A binder that lies across exposed strands has two chemical demands to reconcile: it must cover greasy side chains closely, and it must avoid burying polar groups without a partner. This site on the bacterial translation initiation factor IF-3, built from strands and their neighbouring loops, posed that problem to a 63-residue helical minibinder.

The target sequence was: MKYISNRRNQGDLVNDRIRFKEVLVIGPEGEQLGILTRDEALTRAESYELDLLCVSPNANPPVCKILDYGRYRYEQQKRAREAKKRQHVTQVKSLRLSPVIEEHDFNTKLRHARKWLESGHKVKVDMRFRGRMMTRVEVGRKTMDQFIEDTKDLGSAENRPKLEGNTMSVTISPVKK

The binder began as: SFEDMSKEELEAMLAKLQRQERLIINIIRGGGLDEEIARLVPAHLRVTRRQIAEVKRELREFQ

The predicted pose of the binder on its target:
């Protein structure tokens, strides 16, 4: 049985890795070099002292470009780093606090919330009051206010904590950078 | 240049360019090109069409 490659294709199709019989070739300055055979395309890239890269392997015929592959790799890596900084999907992460949460558990949840805010996510904080805990709403509000204050450098509450039924909630939106 | 070609050479070039035109149209219609390539390929189609017109003009001189 032949080895089956993983779902993601291997690295780029460059130079000898290109096995298509015919390709459209774009020159180093974007000029049209036309439909060439594989061997003609490789020879043309060599005449420029550059590489042949298949940029659209699923096109019919595939599209190749003559370029410096080392520079291409460097620029692609640079773009990926910059895109990761700018493009992240904002999610709403949820957590729950007890009205009488102890310090250790509070700090653990605070650490998670701060990390999520640093990553650009919203944090929804819920506090549920059960039974006689409804007499503890002022204590719960102080706990919630402390949580908001302790994240103030990274996020801003979208609203004052609201008690609806037996659950107090607030959403903190990231405000950095 | 095309004006230095024989009639047979011009006819072969025309066939080659017309095939190239069809293949480039197929690339455009298939989609899936990244943004940079999608900008360049239509310009290549225009160049190919200009060359076809030039070859046809030269072929008229052999009538």

All structures and outcomes here were computer predictions, based on a model's assessment of the interface, and none was measured. Each round made substitutions in the baseline, meaning the best design up to that point, and was compared with it.

In the starting model, the binder's first helix laid L23, I24 and I27 on a hydrophobic patch that included target L24, I35, P61 and V63, while binder R19 formed a salt bridge with target E22. From the second helix, I37, L40 and H44 gathered around target I26.

Round 1 combined I27V with H44Q and was expected to enhance affinity. On the first helix, the smaller valine kept target L24 and P61 but gave up A59 and V63. On the second, histidine had hydrogen-bonded to the backbone of target loop residues G30 and Q32, whereas glutamine bonded to the strand backbone at V25 and G34 and leaned on L24 instead of I26. Binder T48 lost its hydrogen bond to target Q32. A flexible amide that both donates and accepts hydrogen bonds plausibly suited the exposed backbone, although neither substitution was tested alone. Both entered the baseline.

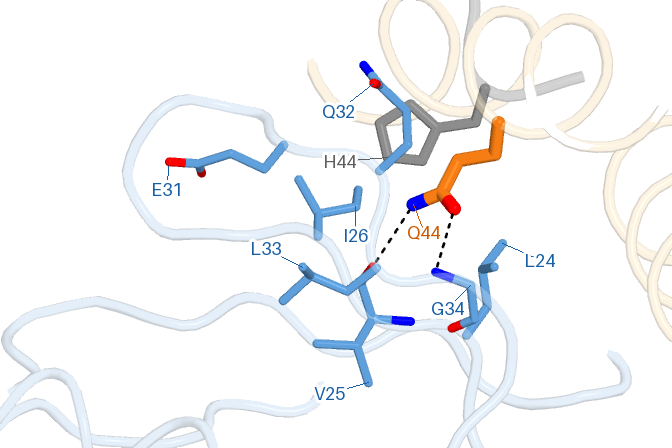
Binder H44Q beside target V25, Q32 and G34, with the old side chain in gray, the new one in orange and target residues in blue. Throughout, dashed lines are the polar contacts of just the one model drawn; the text counts only contacts that most of the models share.

Round 2 introduced I24Y and L33K, which were predicted to be severely damaging. Binder I24 had rested against target L24, while L33, in the binder's loop, had only grazed target S56, A59 and V63. The variant could not be placed reliably, so there were no new contacts to inspect. Tyrosine may have been too bulky for the space, but the new charge in the loop could also have contributed. The baseline stood.

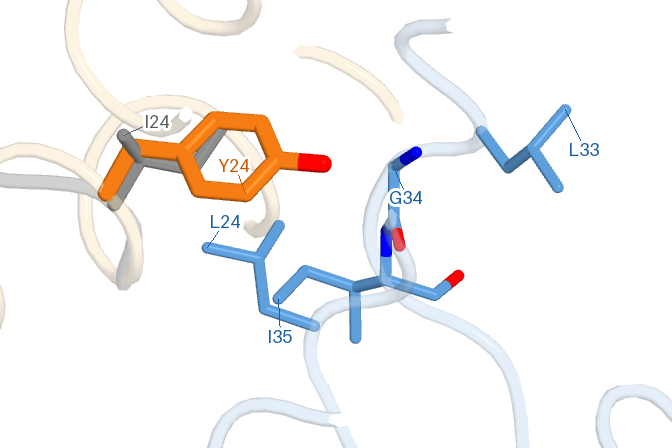
Binder I24Y, laid onto the baseline's pose, near target L24, G34 and I35.

In round 3, V27I, Q44H and A53E together were expected to reduce affinity. The two reversions restored the starting contacts: isoleucine reached target A59 and V63 again, and histidine exchanged the backbone bonds at target V25 and G34 for those at G30 and Q32. Target Q32 regained its bond to binder T48 but lost its packing against binder V47. Position 53 had no lasting contact with either side chain. The result echoed round 1, suggesting that glutamine's strand bonds outweighed the extra packing at 27, and the variant was dropped.

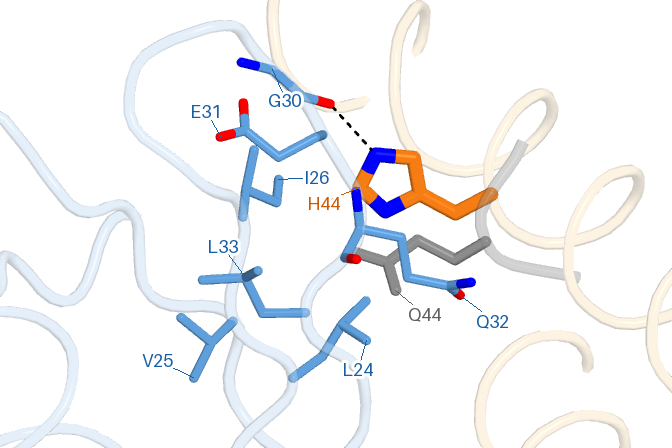
Binder Q44H among target V25, I26, G30 and Q32.

Round 4 tried Q20I, L40T and V41M, and a large reduction in affinity was expected. Binder Q20 had hydrogen-bonded to the backbone of target I35, which an isoleucine side chain cannot do. On the second helix, L40 had covered target I26 and V41 had touched target L24; threonine would offer less hydrophobic surface, and methionine would need more room. With no dependable model of the complex, these explanations remained inferences. None of the three was kept.

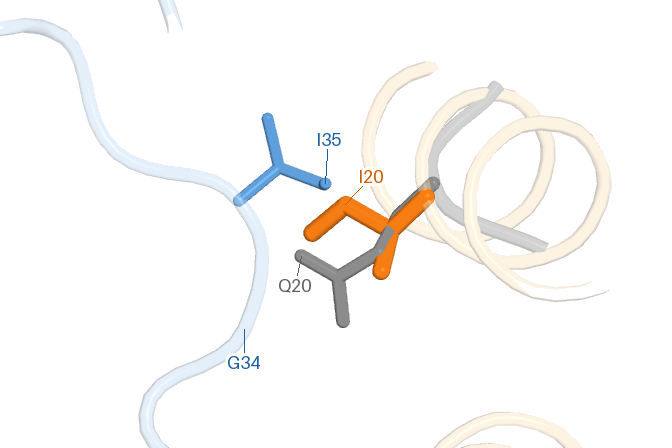
Binder Q20I, superimposed on the baseline's pose, next to target G34 and I35.

Q20E and I24W followed in round 5 and were predicted to be highly damaging. Again no trustworthy pose emerged. Glutamate has nearly the shape of glutamine, but it would bring a charge, and no hydrogen-bond donor, to the backbone of target I35. Tryptophan would put a large ring where isoleucine had met target L24. Either could have accounted for the result, and both were discarded.

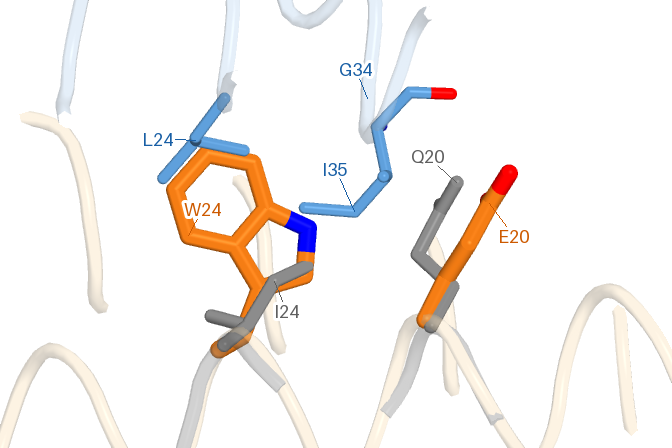
Binder Q20E and I24W, laid onto the baseline's pose, with target L24, G34 and I35.

Round 6 paired P42R with V47T on the second helix, a combination predicted to be advantageous. Valine had simply packed against target Q32; threonine, similar in size but bearing a hydroxyl, kept that contact and added a hydrogen bond. The backbone of binder A43 also gained a bond to Q32, while binder Q20 slipped off target G34. Position 42 made no consistent contact before or after, though removing a proline may have let the helix settle more regularly. The pair shared the credit and was carried forward.

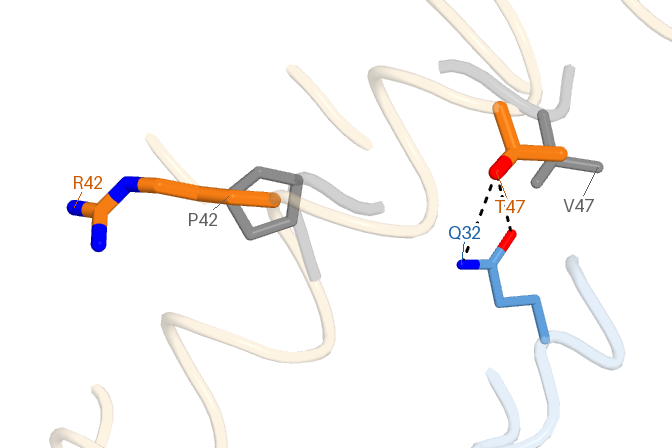
Binder V47T and P42R shown with target Q32.

R19K and V27D, in round 7, were expected to reduce affinity sharply. The baseline's R19 had paired with target E22, and its V27 had sat against target P61. The model found no convincing arrangement for the variant. Lysine preserved the positive charge, though with different reach and geometry, so the likelier culprit was aspartate, whose charge is costly to bury on a hydrophobic patch. The baseline was retained.

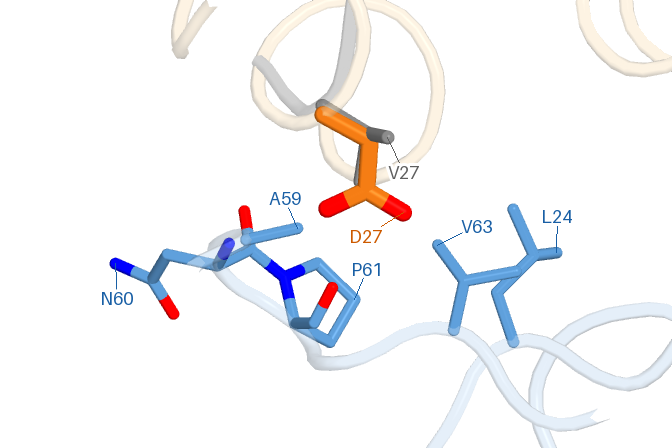
Binder V27D, overlaid on the baseline's pose, facing target L24, P61 and V63.

Round 8 brought together I24V, I37S and Q44R, and the set was predicted to be very damaging. Binder I24 had touched target L24, I37 had covered target I26 and V55, and Q44 had bonded to the target's strand backbone. What replaced those contacts was unknown, since the pose was uncertain. Valine and serine probably left hydrophobic surface uncovered, and the long, charged arginine was unlikely to reproduce glutamine's bonds. All three were set aside.

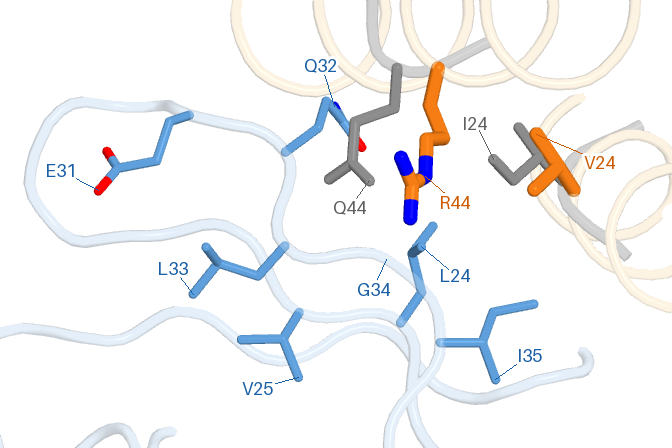
Binder Q44R and I24V near target L24, V25, Q32 and G34.

For round 9, V41H and Q44H gave a steep expected reduction in affinity. The variant had no reliable placement and was not kept. One histidine replaced a small hydrophobic contact with target L24, and the other replaced the amide that bonded to target V25 and G34. Two polar rings a helical turn apart may have crowded this surface. Earlier designs had docked with H44, which cast suspicion on position 41 or on the combination.

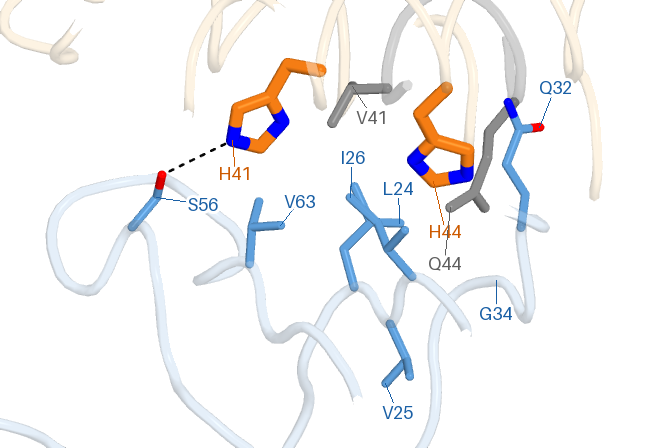
Binder Q44H and V41H alongside target L24, V25, G34 and V63.

Round 10 made I25E, V27I and E35P, which together were expected to enhance affinity. Valine at 27 had by now touched only target P61, whereas isoleucine spanned L24, P61 and V63. Binder V41 also gained contact with target V63, and binder Q44 with target L24. Positions 25 and 35 had no steady contacts, so any contribution was presumably indirect; proline, for example, is often comfortable at the start of a helix. Unlike in round 3, isoleucine arrived with Q44 still present, allowing fuller packing and the strand bonds to coexist. This design became the baseline.

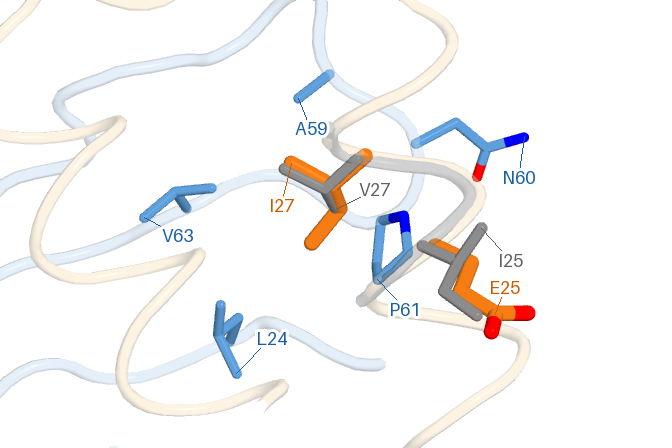
Binder V27I and I25E with target L24, P61 and V63.

In round 11, L23F, I27V and A43L were predicted to be strongly damaging. Binder L23 had lain against target I35 and P61, I27 had filled the adjoining patch, and the backbone of A43 had bonded to target Q32. No credible pose was obtained. Since earlier baselines had accommodated valine at 27, the added bulk at 23 or 43 seemed the more probable cause. The substitutions were rejected.

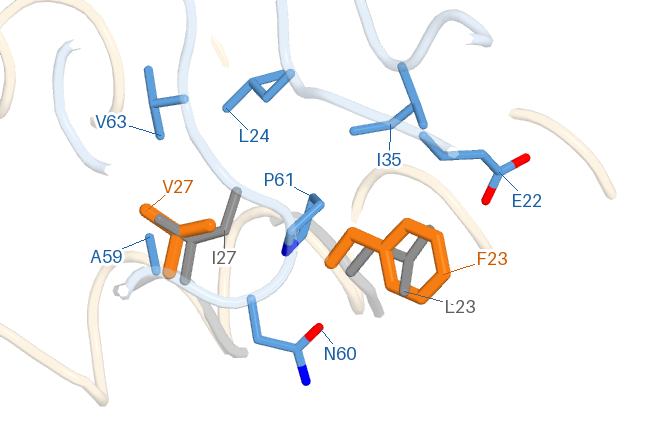
Binder I27V and L23F beside target L24, I35, P61 and V63.

Round 12 tested L23V with I27K and was expected to reduce affinity greatly. Both original residues had contacted target P61, with the leucine also reaching I35 and the isoleucine L24 and V63. The variant's position on the target was unresolved, but shortening one side chain and charging the other would plausibly undo that shared hydrophobic cover. The baseline did not change.

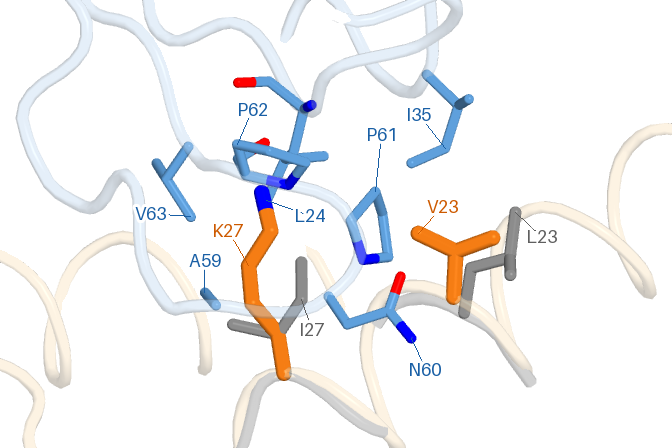
Binder I27K and L23V, placed on the baseline's pose, around target L24, I35, P61 and V63.

I37V, L40A and V41L made up round 13 and were predicted to be severely damaging. In the baseline, these second-helix positions had covered target I26, V55, L24 and V63. All the replacements were hydrophobic, yet the model could not settle on a pose. Size and shape apparently mattered too: trimming 37 and 40 may have opened a gap over target I26, while leucine may have overfilled the space at 41. None was adopted.

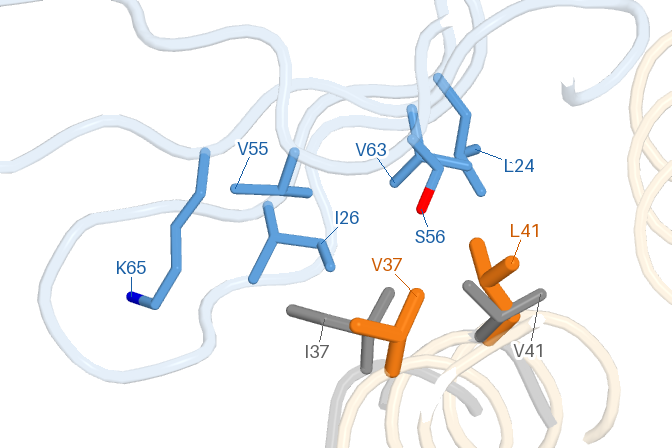
Binder I37V and V41L, laid onto the baseline's pose, near target L24, I26, V55 and V63.

With R19T and I37Y, round 14 was expected to reduce affinity substantially. Threonine lost the salt bridge to target E22 and found no regular partner. Tyrosine kept target V55 but touched K65 in place of I26. The loss of a charge pair and the thinner cover over I26 were both reasonable explanations, and the round could not separate them. The baseline stayed in place.

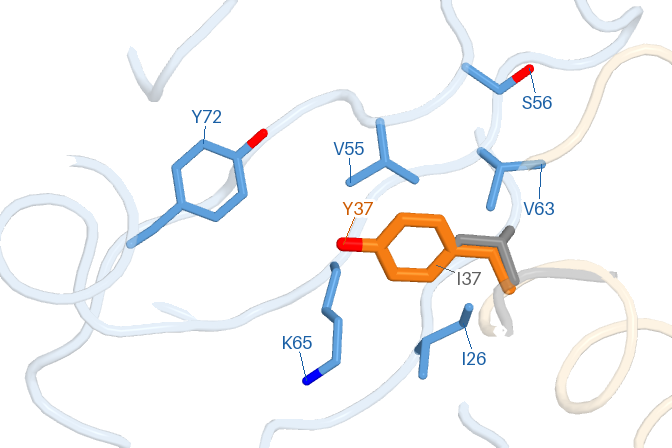
Binder I37Y among target I26, V55 and K65.

Round 15 applied P35E, Q44F and T47F, which were predicted to be highly damaging. Phenylalanine at 44 spread across target L24, V25, I26, E31 and Q32 but forfeited the backbone bonds to V25 and G34. At 47, packing replaced the hydrogen bond to target Q32, and position 35 stayed out of contact. Binder Q20 also lost its bond to target I35, and binder I24 its contact with target L24. Broader packing apparently could not repay the missing hydrogen bonds, and the variant was abandoned.

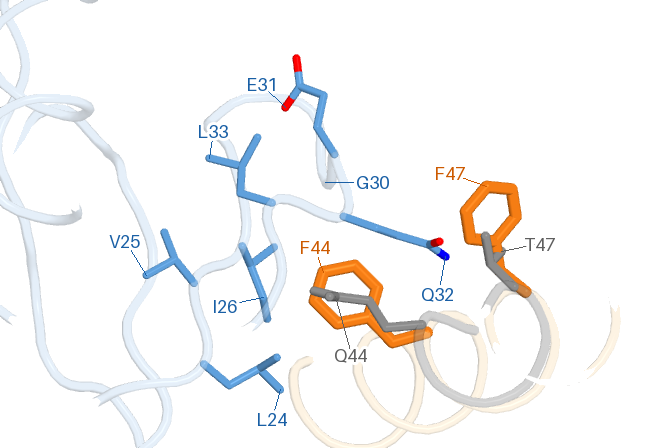
Binder Q44F and T47F next to target L24, V25, I26 and Q32.

In round 16, I27M, A43R and T47W were expected to reduce affinity by a wide margin. Methionine kept target P61 and V63 but traded L24 for A59. Arginine only brushed target G30 and Q32, without the backbone bond that A43 had made, and tryptophan lay against Q32 without threonine's bond. Elsewhere, binder N26 lost its hydrogen bond to the backbone of target N60, and binder I37 shifted from target I26 to V63. The larger side chains may have unseated both helices, and they were not retained.

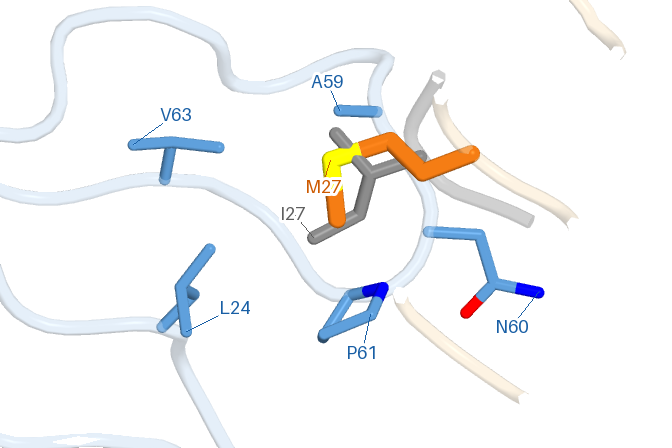
Binder I27M facing target L24, A59, P61 and V63.

Round 17 combined I24V, Q44F and T47L and was predicted to be very damaging. The shorter valine no longer held contact with target L24. Phenylalanine touched target L24, Q32 and G34, and leucine touched Q32, but neither could supply its predecessor's hydrogen bonds. Binder Q20 again lost its bond to target I35, and binder V41 left target V63. As in round 15, hydrophobic side chains seemed ill suited to this polar stretch, although I24V may have shared the blame. The baseline was kept.

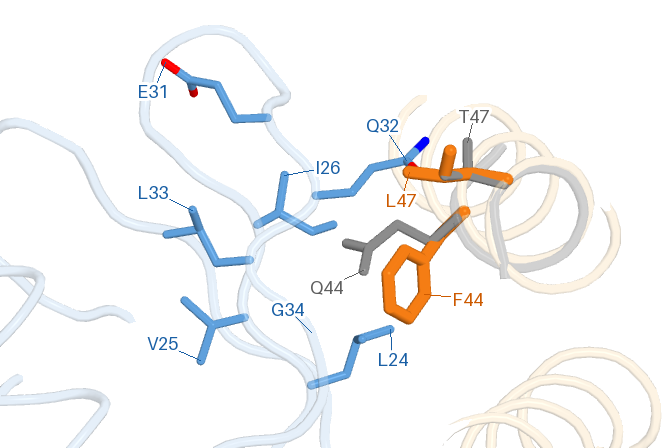
Binder Q44F and T47L beside target L24, V25, Q32 and G34.

The best design overall came from round 10 and differed from the start by I25E, E35P, P42R, H44Q and V47T, with position 27 back at isoleucine. Its interface was modelled with confidence, and together these substitutions were expected to enhance affinity greatly.

Its sequence was: SFEDMSKEELEAMLAKLQRQERLIENIIRGGGLDPEIARLVRAQLRTTRRQIAEVKRELREFQ

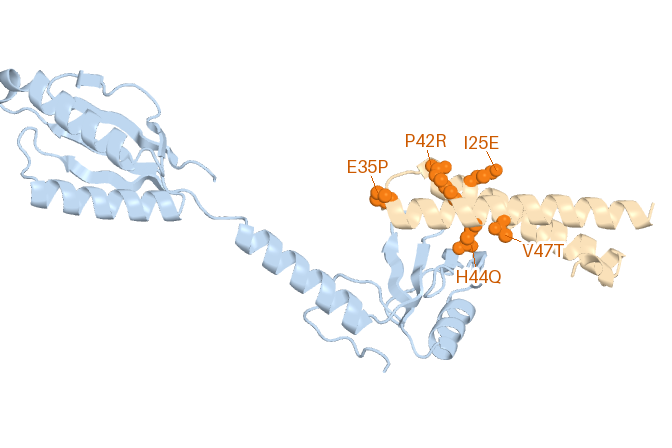
The whole final complex, with the target in pale blue, the binder in pale orange and the side chains that differ from the start as orange spheres.

Taken together, the predictions favoured closely fitted aliphatic side chains over the target's hydrophobic surface. Binder L23, I24 and I27 covered target L24, I35, P61 and V63, with valine also workable at 27, while binder I37, L40 and V41 extended that cover to target I26 and V55. Around this core, the preferred design had specific polar partners: binder Q44 for the backbone of target V25 and G34, T47 and the A43 backbone for target Q32, Q20 and N26 for the backbone of target I35 and N60, and R19 for target E22.

Because substitutions always came in groups, each positional preference remained an inference. The recurring predicted liabilities were charges or large rings in the aliphatic core, shortened side chains at binder positions 23, 24, 37 and 40, and hydrophobic replacements for the hydrogen-bonding residues at 20, 44 and 47, even when a replacement touched more of the target.